Client: I have a nanobody designed against a nuclear transport factor 2 family protein from Comamonadaceae. How does it sit?

Target: MNLEEQLRAERECTRLCNDFAWSVDQCDYDAFVRLFADDGVFERGGQASEGSAAIRSFLDGRPQGRVTRHLCANIRIDMTSAETAVGTCSALMFQAPAESSATPSQPLPVSTPVVVDYVDDYVLTHVGWKFKKRRTMLVFQP

Starting binder: QVQLVESGGGLVQVGGSLRLSCVVSGSISSSRGYGWYRQAPGKRREMVADIRGSGSANYAGSVKGRFTISRDNAKKTSYLQMNNVKPEDTGVYYCRLNGGYNYWGQGTQVTVSS

Predicted structure:
Amino acid sequence: MNLEEQLRAERECTRLCNDFAWSVDQCDYDAFVRLFADDGVFERGGQASEGSAAIRSFLDGRPQGRVTRHLCANIRIDMTSAETAVGTCSALMFQAPAESSATPSQPLPVSTPVVVDYVDDYVLTHVGWKFKKRRTMLVFQP
Amino acid sequence: QVQLVESGGGLVQVGGSLRLSCVVSGSISSSRGYGWYRQAPGKRREMVADIRGSGSANYAGSVKGRFTISRDNAKKTSYLQMNNVKPEDTGVYYCRLNGGYNYWGQGTQVTVSS
Repeated sequence: MNLEEQLRAERECTRLCNDFAWSVDQCDYDAFVRLFADDGVFERGGQASEGSAAIRSFLDGRPQGRVTRHLCANIRIDMTSAETAVGTCSALMFQAPAESSATPSQPLPVSTPVVVDYVDDYVLTHVGWKFKKRRTMLVFQP
Repeated sequence: QVQLVESGGGLVQVGGSLRLSCVVSGSISSSRGYGWYRQAPGKRREMVADIRGSGSANYAGSVKGRFTISRDNAKKTSYLQMNNVKPEDTGVYYCRLNGGYNYWGQGTQVTVSS
């Protein structure tokens, strides 16, 4: 694998991490599901959502009206082949309850964040790089 | 950029019916949920009903069986059908759309007269 291919792959996998955070925080669940391979796995709290339908079902179960922000940091991508990679990503997650009245002109008070680490497997598909598996490791909570 | 406008409020007799509409402007994902809330003078805003992107709905106990929430994704609209209204249903009704923020409309007044 040449350097240009490696750099492009690393950039695309990094974008998947940021798009994961953005799409879930915007409640754009179609965009979120597209970040995963068709047989991709999202794992949280020892429970796995396997495949697009299960991932969508998990997202649909999120509390209505909860406001979240996942801030990604320390993204590391390691190529394991021309078509596979592994990585880690930390996130700070701030949240407010479903009945919050936040608007762009009336921001919410800052909460103590949850801190998670993601441990990721990536795969190159015919439509680009996707999560093969994302595992969530809870590190800190209020 | 995302704006919500409620309509359909007004005066209604006890036992009557009224349908509220909430129209969203701007680009939105169909996975976002709608909620309807109400607030009487001097009281806290309370949830009346919500509907998920999947179509699953939840209701406050005080309106269950009388109110129905629905959505039309093509029109980017949520409806609240209010049947068999009671005096305690009087208040300002607000539409909420969840997303990066909770987006709220300006409210529409419903007044139930005896």

Consultant: Every structure and binding effect here is predicted, not measured. Numbering is sequential along each chain, not by an antibody scheme. The binder's CDR1 lies against target residues Q26 to Y29. In CDR2, R52 hydrogen bonds to the backbone of target D60 and R62. CDR2 and CDR3 meet at Q64 in a target loop, and CDR3 continues toward target R69 and P104.

Client: Is the binder predicted to bind better with Y34->F + D50->M + N98->Q?

Consultant: No, far worse, and the starting design stays the baseline. These positions, in CDR1, CDR2 and CDR3 respectively, all border target Q64, which N98 hydrogen bonds to. The variant has no reliable placement, so no single change can be blamed.

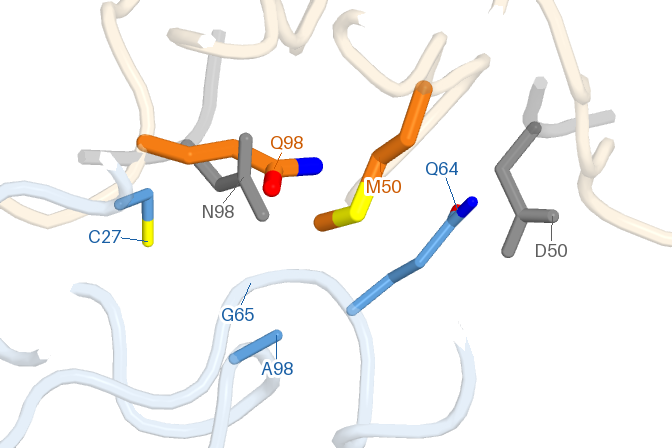
Binder N98->Q and D50->M near target C27, Q64, G65 and A98, with old side chains gray, new ones orange and target residues blue. These views use one predicted model apiece and draw its polar contacts as dashes; the text counts only contacts that most of the models share.

Client: Should D50->M alone bind more tightly than the baseline?

Consultant: No, predicted binding is weaker. Methionine rests against target Q64 as aspartate does, but the binder shifts, gaining contact with target A102 while its CDR3 loses contacts with target G65 and P104. That seems a poor trade.

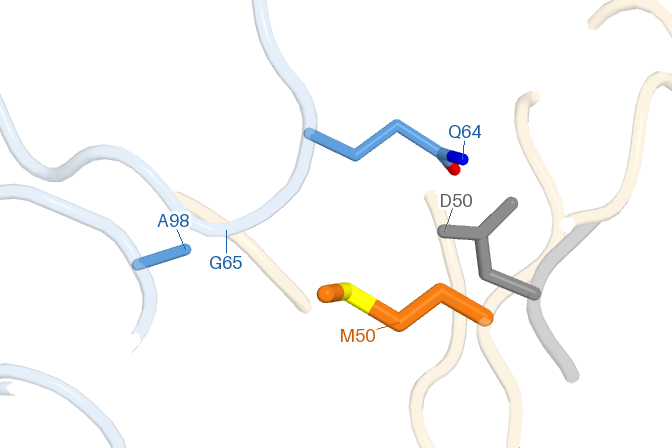
Binder D50->M near target Q64, G65 and A98.

Client: Does the N98->Q variant retain less predicted affinity?

Consultant: Yes, it retains less. The longer amide trades its hydrogen bond to target Q64 for one to the G65 backbone. The binder shifts here too, and despite new bonds to target S101, its G100 and N102 lose theirs to target R69 and G65, which may explain the decline.

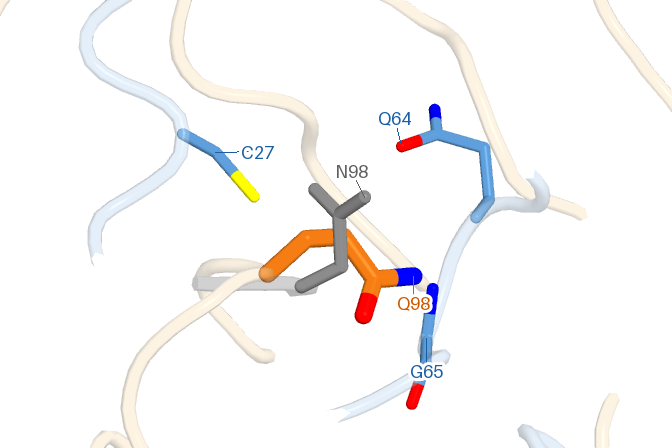
Binder N98->Q near target C27, Q64 and G65.

Client: After G33->S, is the binder expected to attach better?

Consultant: No, about as before, so the baseline stands. This CDR1 glycine only grazes target Q64, while serine nestles against it and adds a hydrogen bond. Binder R52 loses its bond to the target R62 backbone, perhaps cancelling the gain.

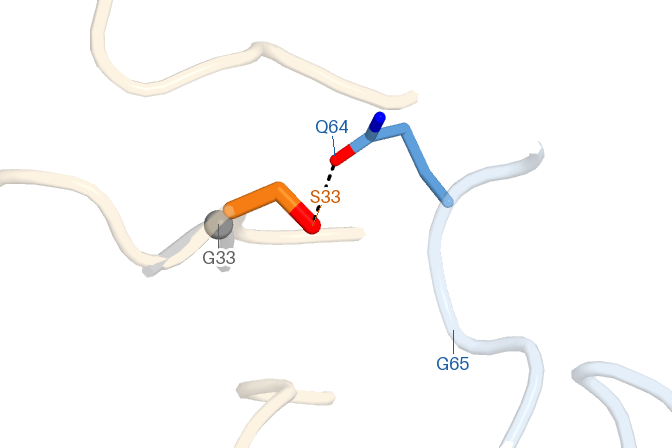
Binder G33->S near target Q64 and G65.

Client: Will Y34->F let it engage more strongly in the predictions?

Consultant: No, about as strongly, and it is not kept. Either ring only brushes target Q64, so the hydroxyl appears to matter little.

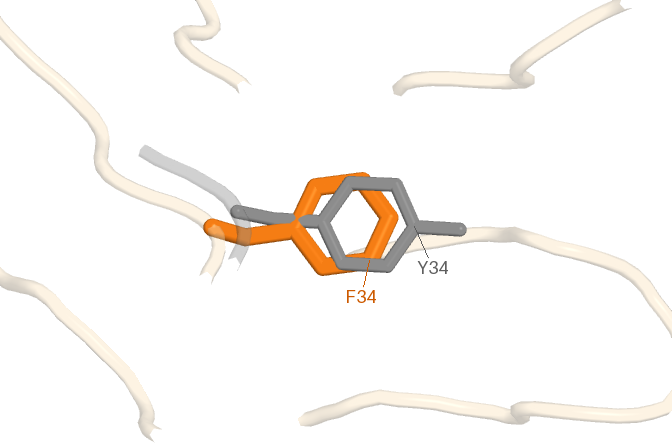
Binder Y34->F, with no target residue close enough to draw.

Client: Is binding predicted to be better with R32->G + G33->S + N98->Q?

Consultant: Yes, better, and this becomes the baseline. In CDR1, glycine gives up the arginine's hydrogen bonds to target Q26, while S33 leans on target Q64. Binder Q98 now fits against target C27, Q64 and G65 and bonds to the backbone of P63, G65 and R66. Binder S31 pairs backbone to backbone with target C27, and binder G53 bonds to target D60.

Client: Why would glutamine suit position 98 now?

Consultant: Removing the bulky arginine may let the binder settle so that the longer amide reaches the loop's backbone. That is an inference: R32->G is not seen alone, so the credit belongs to the combination.

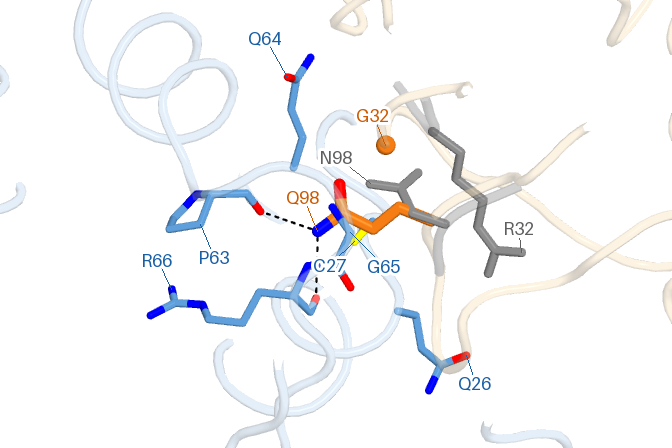
Binder N98->Q and R32->G near target Q26, C27 and P63 to R66.

Client: Should R52->Q + S54->R + G100->N bind more tightly than this baseline?

Consultant: No, predicted binding is far weaker, with no dependable pose. In the baseline, R52 and S54 of CDR2 hold target D60, and the backbone of CDR3's G100 bonds to target R69. All these sites change together, so the cause is unresolved.

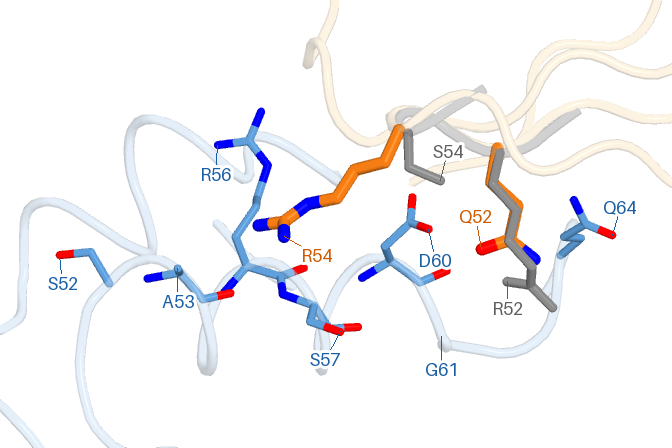
Binder R52->Q and S54->R, laid onto the baseline pose, near target R56, S57, D60, G61 and Q64.

Client: On the present baseline, does D50->M retain less predicted affinity?

Consultant: No, it holds more, and M50 is carried forward. Both side chains lie against target Q64, so the contacts do not explain the gain. An uncharged, flexible chain may suit this enclosed spot better than a carboxylate, but only in the right surroundings: the same change shifts and weakens the starting design.

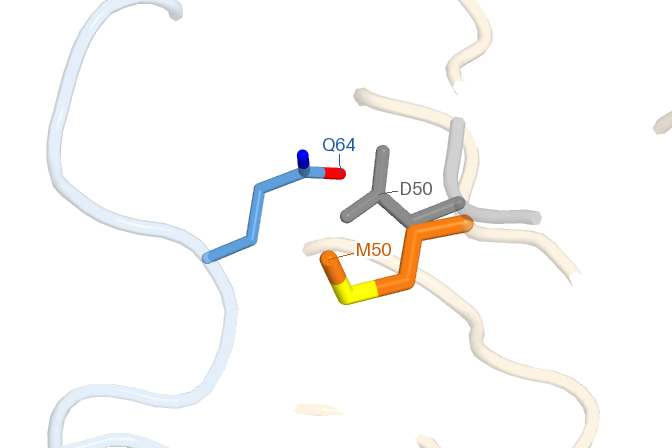
Binder D50->M beside target Q64.

Client: After S54->R, is it expected to attach better?

Consultant: No, about as before, so serine stays. Arginine replaces the hydrogen bonds to target D60 with a salt bridge, but brings its positive charge close to target R56. Binder R52 and G53 also lose contacts with that aspartate. Gains and losses seem to balance on this helix of mixed charge.

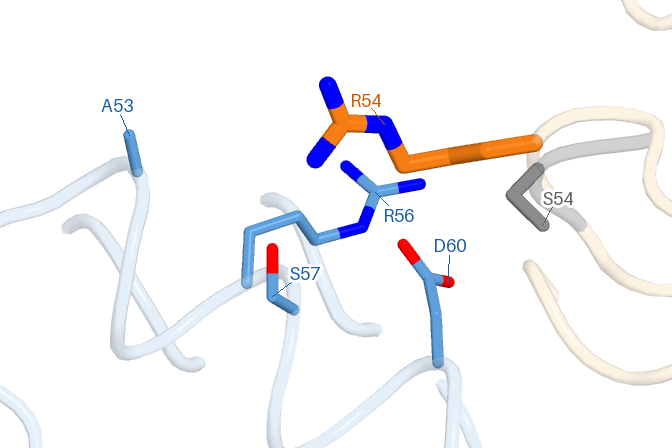
Binder S54->R near target A53, R56, S57 and D60.

Client: Will N58->L give stronger predicted engagement?

Consultant: No, far weaker. This CDR2 asparagine hydrogen bonds to target Q64 in the baseline. Leucine is similar in size but has no polar group, and it makes no lasting contact. That suggests the pairing of the two amides matters a great deal.

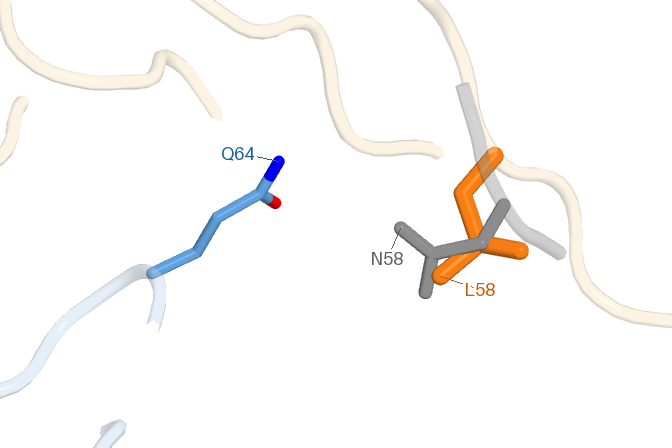
Binder N58->L beside target Q64.

Client: Is binding predicted to be better with S30->T + G32->A + G99->Y?

Consultant: No, far worse, and no convincing complex emerges. S30 and G32 in CDR1 and G99 in CDR3 only skim the target around C27. Every replacement is larger, so crowding is plausible, though I cannot assign it to one position.

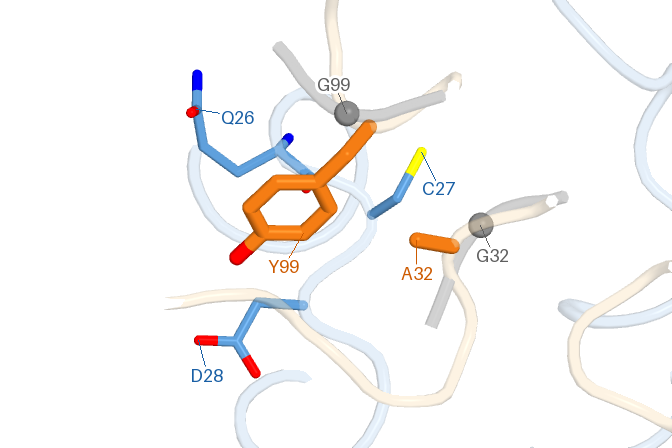
Binder G99->Y and G32->A, laid onto the baseline pose, near target Q26, C27 and D28.

Client: Should S30->T + R52->Y + Y101->T bind more tightly?

Consultant: No, predicted binding is far weaker. Binder Y52 still touches target D60 and Q64, but lacks arginine's bonds to the backbone of D60 and R62. Binder T30 has no stable contact, and T101 in CDR3 gives up tyrosine's contact with target T103 and P104. The lost arginine bonds are a reasonable suspect, but are not isolated.

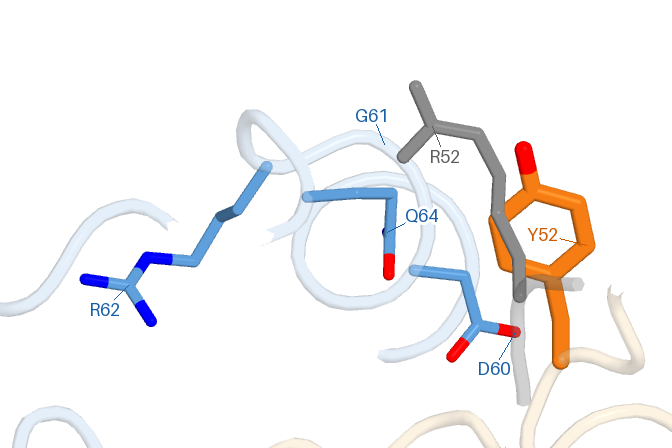
Binder R52->Y near target D60, G61, R62 and Q64.

Client: Does S31->G + N58->D + Y101->F retain less predicted affinity?

Consultant: Yes, far less. Binder G31 keeps the backbone bond to target C27 but no longer rests on Y29, and binder F101 moves to target A102. Binder D58 loses the bond to target Q64, and R52 loses its bond to target R62. Position 58 echoes the leucine result, though the other changes may contribute.

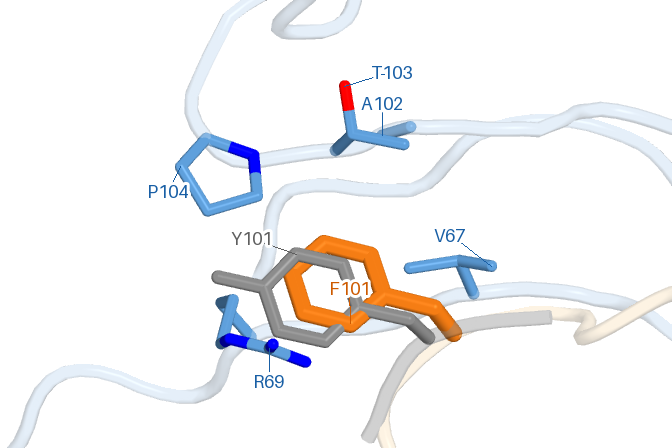
Binder Y101->F near target V67, R69, A102, T103 and P104.

Client: After S33->D + G100->T + Y101->P, is it expected to attach better?

Consultant: No, far less well, and its position becomes uncertain. Aspartate puts a charge where serine meets target Q64. Threonine and proline restrict the CDR3 backbone where it bonds to target R69. Either effect could be responsible.

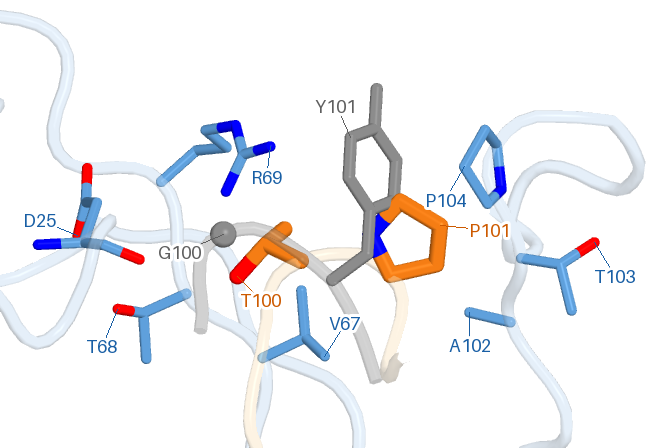
Binder G100->T and Y101->P, laid onto the baseline pose, near target D25, V67 to R69 and A102 to P104.

Client: Will S30->M + S33->K + R96->S give stronger predicted engagement?

Consultant: No, far weaker, again without a trustworthy pose. Long side chains replace small serines beside target C27 and Q64, while CDR3 loses an arginine that lightly touches target G65. Crowding may be involved, but the changes cannot be separated.

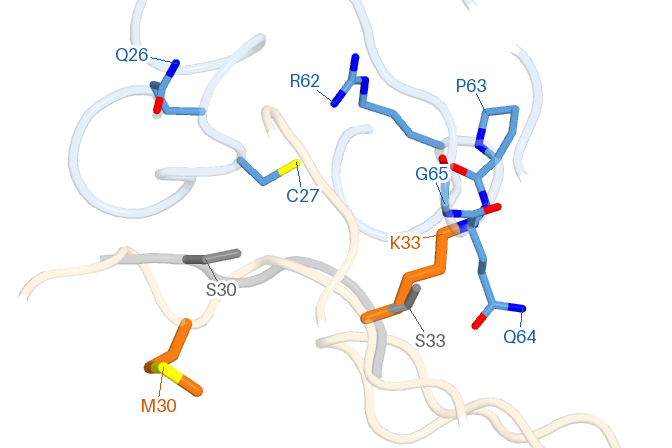
Binder S33->K and S30->M, laid onto the baseline pose, near target Q26, C27 and R62 to G65.

Client: Is binding predicted to be better with Y101->R?

Consultant: Yes, better, and it joins the baseline. Tyrosine lies against target T103 and P104, whereas arginine only brushes target V67 and S105. The contacts offer no explanation for the gain, though the aromatic ring appears dispensable.

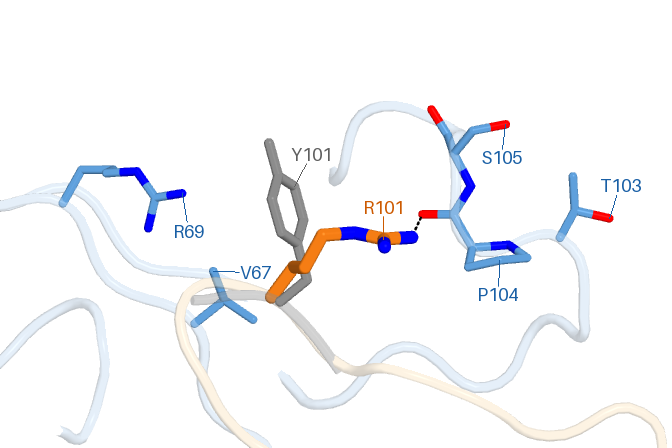
Binder Y101->R near target V67, R69, T103, P104 and S105.

Client: Should G99->Y alone bind more tightly?

Consultant: No, predicted binding is far weaker, with no credible placement, so glycine stays. It sits just off target D25, Q26 and C27, where a ring may not fit, or CDR3 may need glycine's flexibility. This change could by itself account for the poor result of the earlier combination containing it.

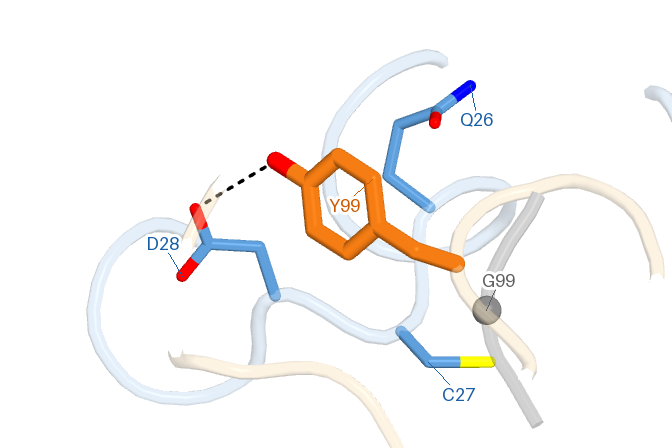
Binder G99->Y near target Q26, C27 and D28.

Client: Which design comes out best overall?

Consultant: The one carrying R32->G + G33->S + D50->M + N98->Q + Y101->R. It is predicted to bind far better than the starting design, with a confidently modelled interface.

Final binder: QVQLVESGGGLVQVGGSLRLSCVVSGSISSSGSYGWYRQAPGKRREMVAMIRGSGSANYAGSVKGRFTISRDNAKKTSYLQMNNVKPEDTGVYYCRLQGGRNYWGQGTQVTVSS

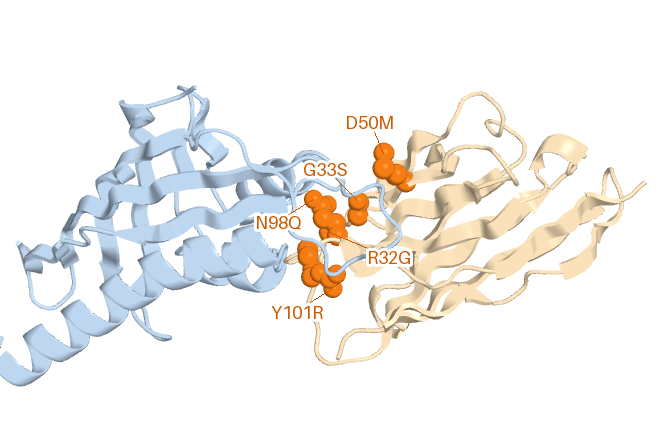
The whole final complex, with the target pale blue, the binder pale orange and side chains that differ from the start as orange spheres.

Client: So what does this target want from a binder?

Consultant: The predictions favor a close fit around its P63 to R66 loop. On the binder, that means a small S33 and an uncharged M50 against target Q64, the N58 amide bonding to it, and Q98 and N102 bonding to the loop's backbone. Q98 and M50 help only in context, here alongside G32 and S33.

On one flank, binder R52, G53 and S54 hold the target around D60, where a salt bridge from position 54 brings no net gain. On the other, binder S29 and S31 meet target C27 to Y29. The backbone of binder G100 bonds to target R69, and arginine is favored over tyrosine at binder position 101.

The clearest things to avoid are leucine in place of the binder's N58 and a bulky ring at its G99. Replacing R52, putting a charge at 33 or stiffening CDR3 also looks risky, though that evidence comes only from combined changes.